# Substitutions in a minibinder against an MftR C-terminal domain-containing protein

The target was an MftR C-terminal domain-containing protein from Mycobacteriaceae, possibly a single domain of it: MDSTFRFLGADAAELLDEFLGRRHPDLRERVRRSGTVPASDAELIMVALSEELTNNLDEDWEPAGYGRTVSAVMAAFNRTRIAEWP

The starting design was a 73-residue minibinder: SLAEFEGMSKEEVIKELLRRRFRGEIPAEEFKALLSSLKEEEGLSEEELESLAKEIAKEVIKRYFEEEAAANN

Predicted starting complex, target first:
Amino acid sequence: MDSTFRFLGADAAELLDEFLGRRHPDLRERVRRSGTVPASDAELIMVALSEELTNNLDEDWEPAGYGRTVSAVMAAFNRTRIAEWP
Amino acid sequence: SLAEFEGMSKEEVIKELLRRRFRGEIPAEEFKALLSSLKEEEGLSEEELESLAKEIAKEVIKRYFEEEAAANN
Repeated sequence: MDSTFRFLGADAAELLDEFLGRRHPDLRERVRRSGTVPASDAELIMVALSEELTNNLDEDWEPAGYGRTVSAVMAAFNRTRIAEWP
Repeated sequence: SLAEFEGMSKEEVIKELLRRRFRGEIPAEEFKALLSSLKEEEGLSEEELESLAKEIAKEVIKRYFEEEAAANN
């Protein structure tokens, strides 16, 4: 299993990789080539995830369907980047 | 009630309501009632309210996850 985001847990890394492959393939490739996620790319990833979550909220403004997946990925990504880098 | 938010712009009120909603600090019915009251007070259409709230939500969501991660460190 080849994952660009090895610093995340395996499930979250796979979901984030799949998301980026669909929505931001150039960013996914850039991270794969460098093997790192600099702060500027982490910010782009958060913006992309936030946009996706906003588009997947129910009438109560809660994550629903795919939005629950996006929310879980966002939580995992931020725990890792706040706790483990810079 | 909206009295708690006196002196705040509609953007600031929406931002705070969204923050509370995502943190689970207010139930959905109260959140929707407060947004509806703001809509009436500001003379907004449903579409105008939804568009404004969605734009604000993008930043609120991003900040929510950043703050939660930092608070749990």

The site had two parts. A target loop carrying L57, D60, W61 and E62 offered an aromatic ring between acidic side chains, and mainly faced binder helices 1 and 2. Binder helix 3 lay along a helical surface that included target M46, L53, M74, A75 and I82, along with the acidic target E43.

All structures and binding outcomes here are predictions, with no affinity measurements behind them. Each variant was compared with the reference, the best design up to that point. Residues belong to the binder unless labelled as the target's.

## L18->F + R21->Y + N73->L

In helix 1, L18 packed against target W61, while R21 formed a salt bridge with target E62 and a hydrogen bond to the backbone of target D60. Terminal N73 grazed target I82 and A83. By the model, the variant was less likely to bind than the starting design. It had no reliable pose. Losing the arginine's charge may have contributed, but that substitution was not isolated.

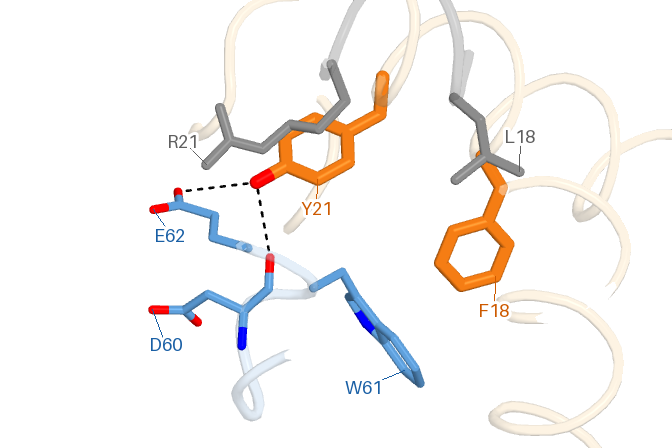
R21->Y and L18->F are shown with old side chains in gray, new ones in orange, and target D60, W61 and E62 in blue. Dashes in these pictures mark polar contacts in a single prediction; the text follows the consensus of the predictions, so the two can differ.

## F65->E

F65, in helix 3, rested against target L53, S71, M74 and A75. Glutamate made predicted binding much less likely, and the binder could not be placed with confidence. A carboxylate is costly to remove from water, and this largely nonpolar patch probably offered little in return.

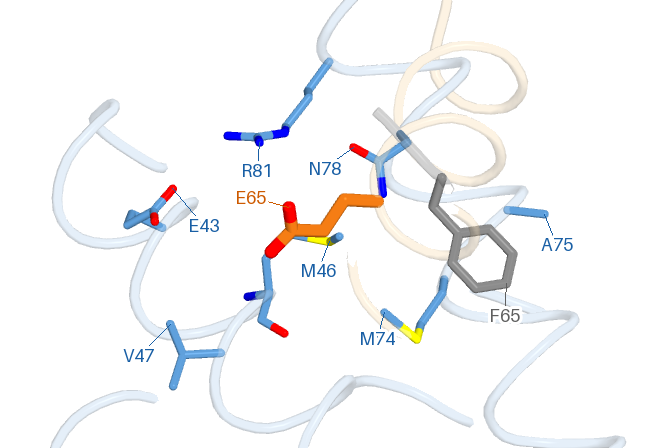
F65->E is overlaid on the reference pose near target M74, A75 and N78.

## K32->R + K54->F + I61->A + F65->L

K32 in helix 2 paired with target D60. In helix 3, K54 touched target W61, I61 met target S50, L53, T54 and M74, and F65 covered its patch. The model rated this variant far less likely to bind and gave no dependable pose. Shrinking I61 and F65, one helical turn apart, plausibly removed too much packing.

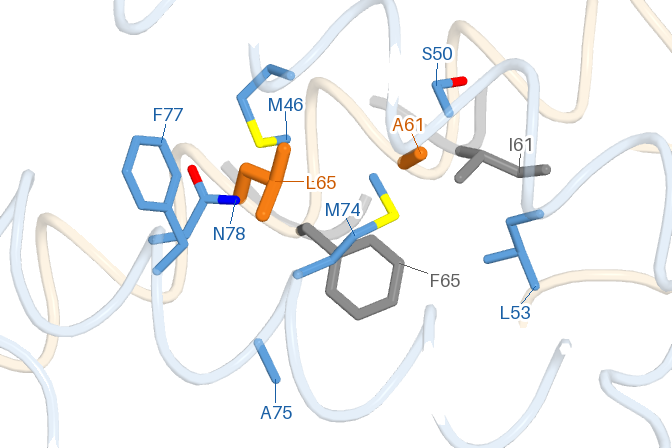
F65->L and I61->A are laid onto the reference pose beside target S50, L53 and M74.

## F22->L + F31->M + I61->S + N73->V

F22 in helix 1 contacted target L57, and F31 in helix 2 contacted target W61. I61 lay on the helical surface, whose edge N73 brushed. Binding was much less likely in the prediction, and the binder's position was uncertain. Removing two rings and making position 61 polar may have weakened both parts of the interface together.

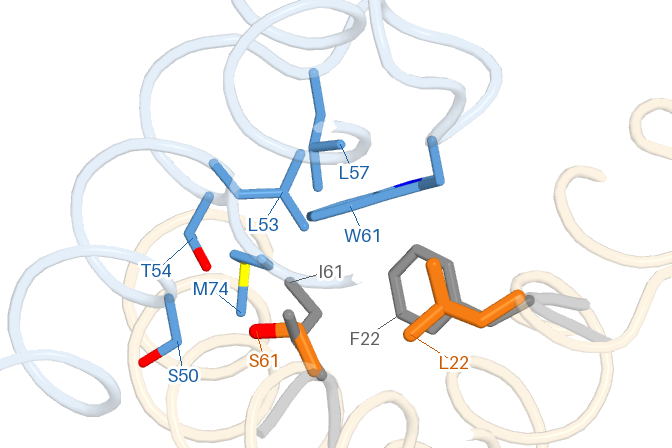
I61->S and F22->L appear with target L53, L57, W61 and M74.

## K58->I

K58, in helix 3, lay against target E51 and T54. With isoleucine, the design was more likely to bind, by the model, and became the reference. I58 still packed against target E51, and K62 gained a backbone hydrogen bond with target S50. The lysine had apparently contributed packing rather than a salt bridge, a role that a compact nonpolar side chain may have filled better.

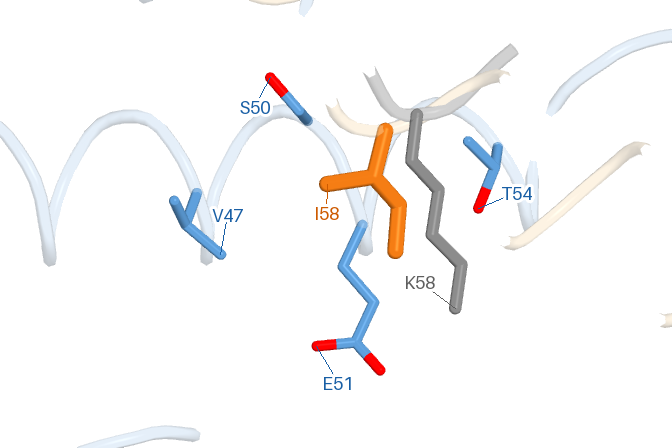
K58->I is shown among target V47, S50, E51 and T54.

## L18->V + I61->V + F65->E

L18 touched target W61, while I61 and F65 shared target L53 and M74. This combination came out far less likely to bind in the model, with no trustworthy pose. F65->E had done similar damage alone, so the result said little about either valine.

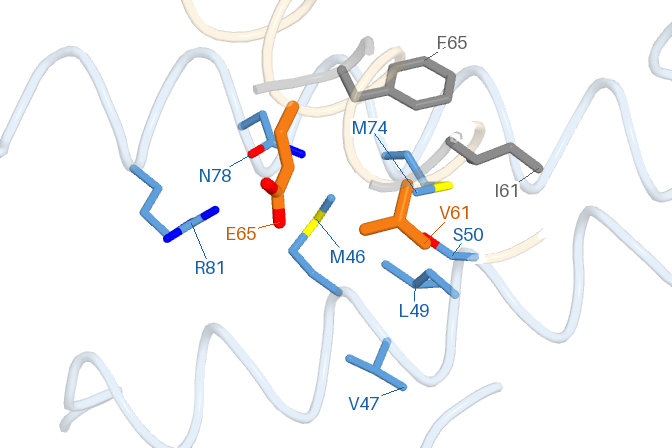
F65->E and I61->V are superimposed on the reference pose near target M46, S50 and M74.

## K62->M + F65->M + A70->D

Along helix 3, K62 formed a salt bridge with target E43 and packed against target M46 and V47, F65 occupied its patch, and A70 grazed target I82. Predicted binding became much less likely. No reliable pose emerged, although losing a charge pair and an aromatic ring together was a plausible cause.

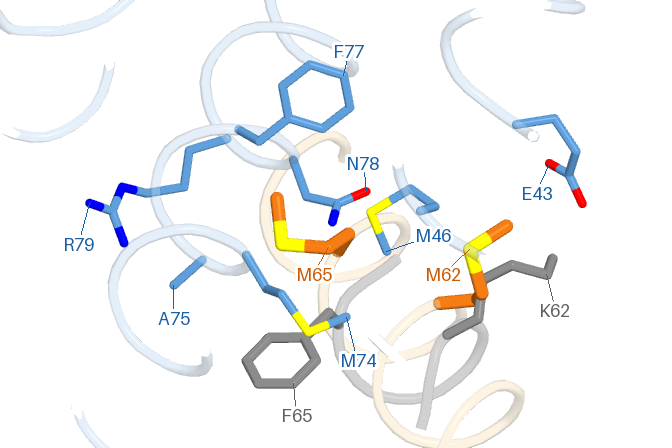
F65->M and K62->M are overlaid on the reference pose with target E43, M46 and M74.

## K32->N

K32 reached from helix 2 to form a salt bridge with target D60. This single substitution left the design far less likely to bind, according to the model. N32 only skimmed target E59, D60 and W61. Elsewhere, I61 lost target M74 and N73 lost target A83, though F65 gained a backbone hydrogen bond with target N78. Asparagine probably lacked both the length and the charge to hold the acidic loop.

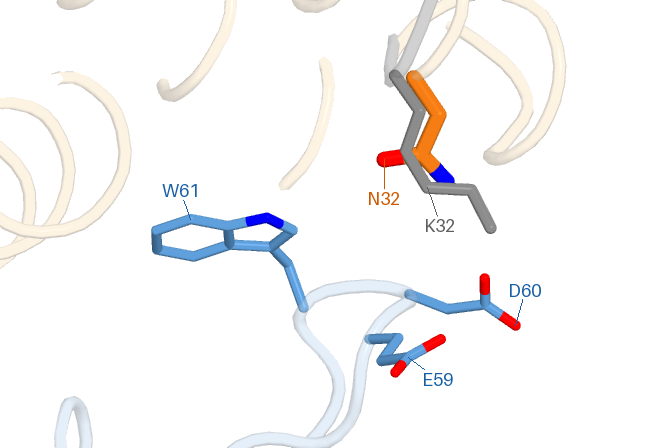
K32->N is drawn beside target E59, D60 and W61.

## K62->L + F65->H + E66->H + N73->F

K62 paired with target E43, and F65's contacts included target L53. E66 formed a salt bridge with target R81 but sat near the like charge of target E43, while N73 touched target A83. The model judged the variant less likely to bind.

L62 packed against target M46, V47 and S50 without the salt bridge. H65 kept most of the patch and made a backbone hydrogen bond with target N78, but lost target L53. H66 made only glancing contacts, and F73 met target I82 and A83. The added contacts apparently did not repay the losses.

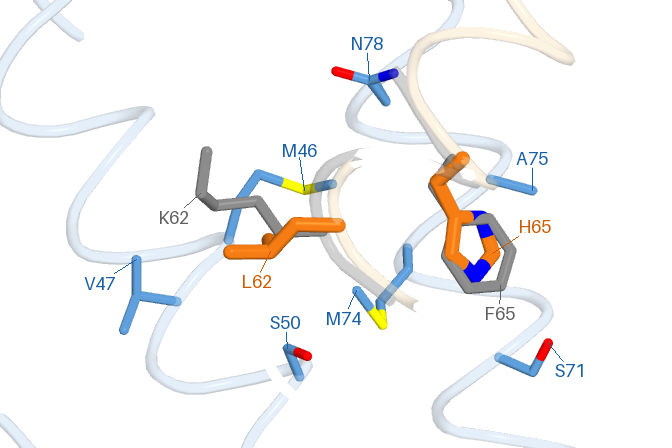
F65->H and K62->L appear with target M46, V47, M74 and N78.

## K32->R + E50->L + I61->L + E66->R

K32 paired with target D60, and E50 in helix 3 had no steady partner. I61 touched target S50, L53 and M74, and E66 lay near target E43 and R81. Together the substitutions made binding more likely, by the model, and all four passed into the reference.

R32 preserved the salt bridge, L50 grazed target W61, L61 packed against target L53, and R66 brushed target N78 and I82. K62 lost its contact with target V47. These contacts did not readily explain the gain. Removing two negative charges may have suited the acidic site, but no substitution could be credited individually.

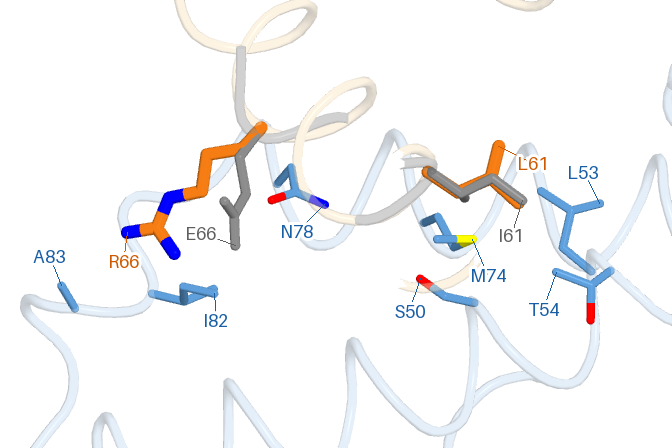
I61->L and E66->R are shown with target L53, M74, N78 and I82.

## F22->M

In this reference, F22 packed against both target L57 and W61. The methionine variant was predicted to be much less likely to bind. M22 made no lasting target contact, suggesting that a flexible nonpolar chain could not replace the broad, rigid ring.

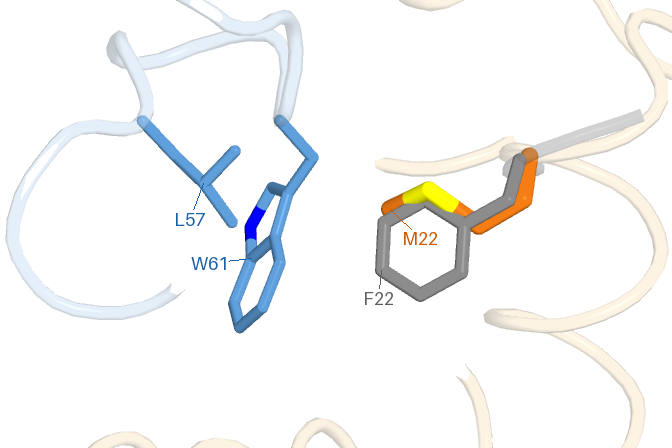
F22->M is drawn next to target L57 and W61.

## F22->A

The same ring, resting on target L57 and W61, was cut back to a methyl group. By the model, binding was far less likely, and no convincing pose was found. Like the methionine result, this implied that the loop depended on phenylalanine's size and shape.

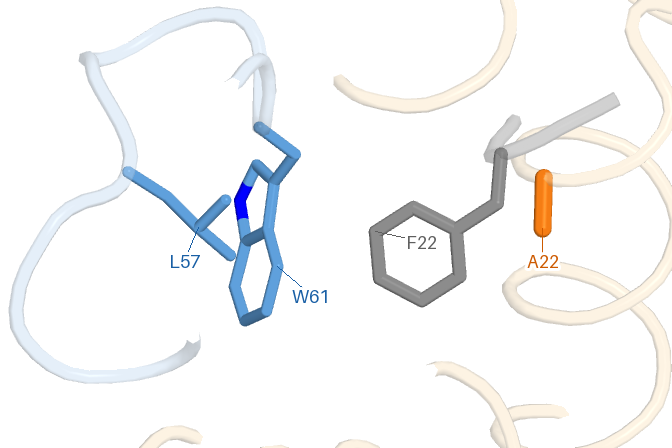
F22->A is laid onto the reference pose beside target L57 and W61.

## K15->Q + E59->P + A70->R

Binder K15 in helix 1, and binder E59 and A70 in helix 3, had no steady target contacts. The model found this variant more likely to bind, and it became the reference.

R70 packed against target I82 and hydrogen-bonded to the backbone of target P86, while K62 regained target V47. Q15 and P59 had no steady partners. Arginine's reach to the target's C terminus was the most visible explanation. However, P59 removed a negative charge and may have bent the helix, so the cause remained unresolved.

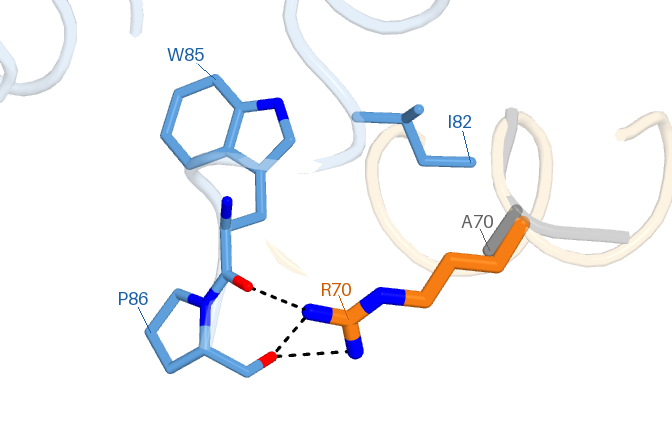
A70->R is shown with target I82, W85 and P86.

## L18->V + R66->H + N73->H

L18 touched target W61, and N73 touched target I82. R66 now formed a salt bridge with target E43 and lay against target W85. The variant was less likely to bind in the model. All three positions kept their packing partners, but H66 lacked the salt bridge. Replacing arginine with a mostly neutral side chain may have outweighed new contacts elsewhere, including A57 with target W61 and K62 with target S50.

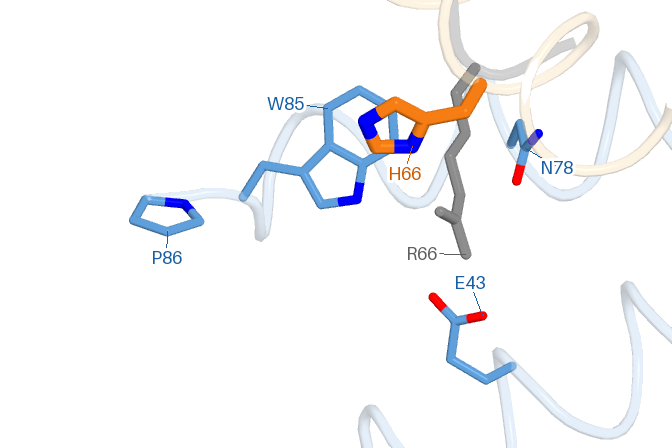
R66->H appears among target E43, N78, W85 and P86.

## F65->A

F65 still spanned target L53, S71, M74 and A75. Alanine made the design much less likely to bind, by the model. A65 reached only target M74, and K62 lost target V47. Since alanine added no charge, the earlier glutamate result probably also reflected loss of the ring.

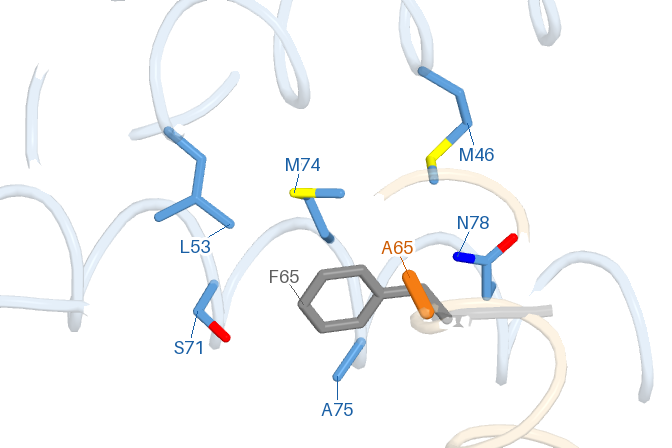
F65->A is drawn against target L53, S71, M74 and A75.

## F22->W + A57->V + L61->V + A69->V

F22 contacted target W61. In helix 3, A57 grazed target T54 and W61, L61 met target L53, and A69 met target N78 and R79. The prediction made binding far less likely and left the pose unresolved. Tryptophan may have crowded the loop, or the beta-branched valines may have destabilized the helix.

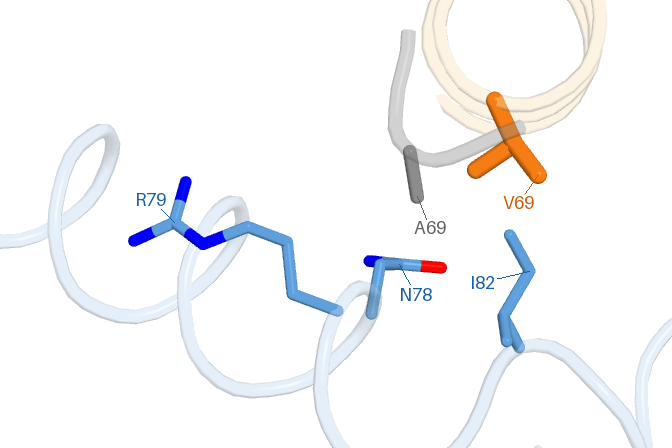
A69->V is superimposed on the reference pose near target N78, R79 and I82.

## K54->N

Binder K54 packed against target T54. With asparagine, modelled binding was less likely. N54 only brushed target T54 and W61, and I58 lost its contact with target S50. Lysine's long aliphatic stem probably supplied packing that the shorter, less helix-favoring residue could not.

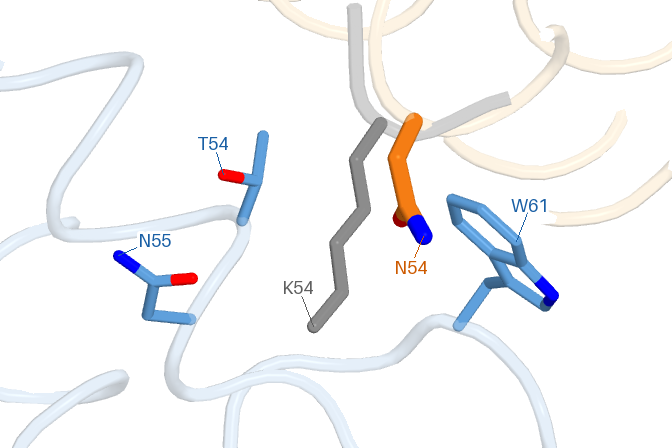
K54->N is shown beside target T54, N55 and W61.

## R32->K + I58->K + F65->M

R32 paired with target D60, I58 touched target S50 and E51, and F65 covered its patch. Restoring both lysines while introducing methionine gave a design less likely to bind, by the model.

K32 kept the salt bridge, and K58 packed against target E51 and T54. M65 made a backbone hydrogen bond with target N78 but, like H65, missed target L53. R70 also lost target I82. Poorer coverage of the patch and reversal of K58->I may both have contributed.

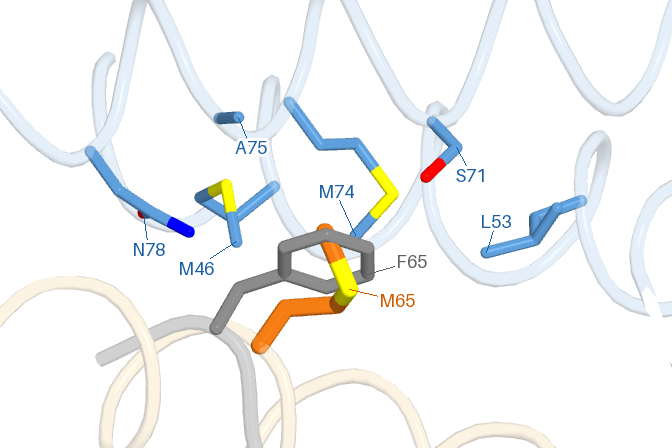
F65->M appears with target L53, S71, M74, A75 and N78.

## The resulting design

The best design carried K15->Q + K32->R + E50->L + K58->I + E59->P + I61->L + E66->R + A70->R. By the model, it was far more likely to bind than the starting design, and its interface was predicted with confidence.

Its sequence was: SLAEFEGMSKEEVIQELLRRRFRGEIPAEEFRALLSSLKEEEGLSEEELLSLAKEIAIPVLKRYFREEARANN

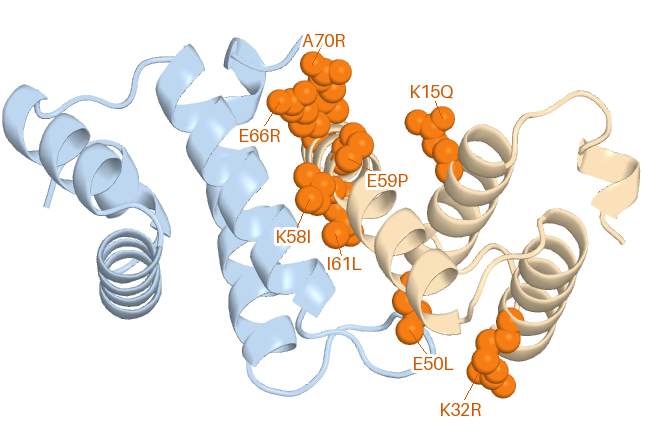
The whole complex is shown with the target in pale blue, the binder in pale orange, and side chains that differ from the start as orange spheres.

## What this target wants from a binder

At the loop, the predictions favored nonpolar side chains around target W61, supplied by L18, F22, F31 and A53. They also favored long, positive side chains nearby: lysine or arginine at position 32 for target D60 and, less certainly, R21 for target E62.

Along helix 3, they favored phenylalanine at position 65, spanning target L53, S71, M74 and A75, with isoleucine at 58 and lysine at 54. The best design also placed L61 on target L53, K62 and R66 beside target E43, a small A69 against target N78 and R79, and R70 at the target's C terminus. Evidence for those positions came only from combined substitutions.

The clearest changes to avoid, by the model, were replacing F22 or F65 with smaller or more flexible residues, putting an acid on the nonpolar patch, and using a short, neutral residue opposite target D60.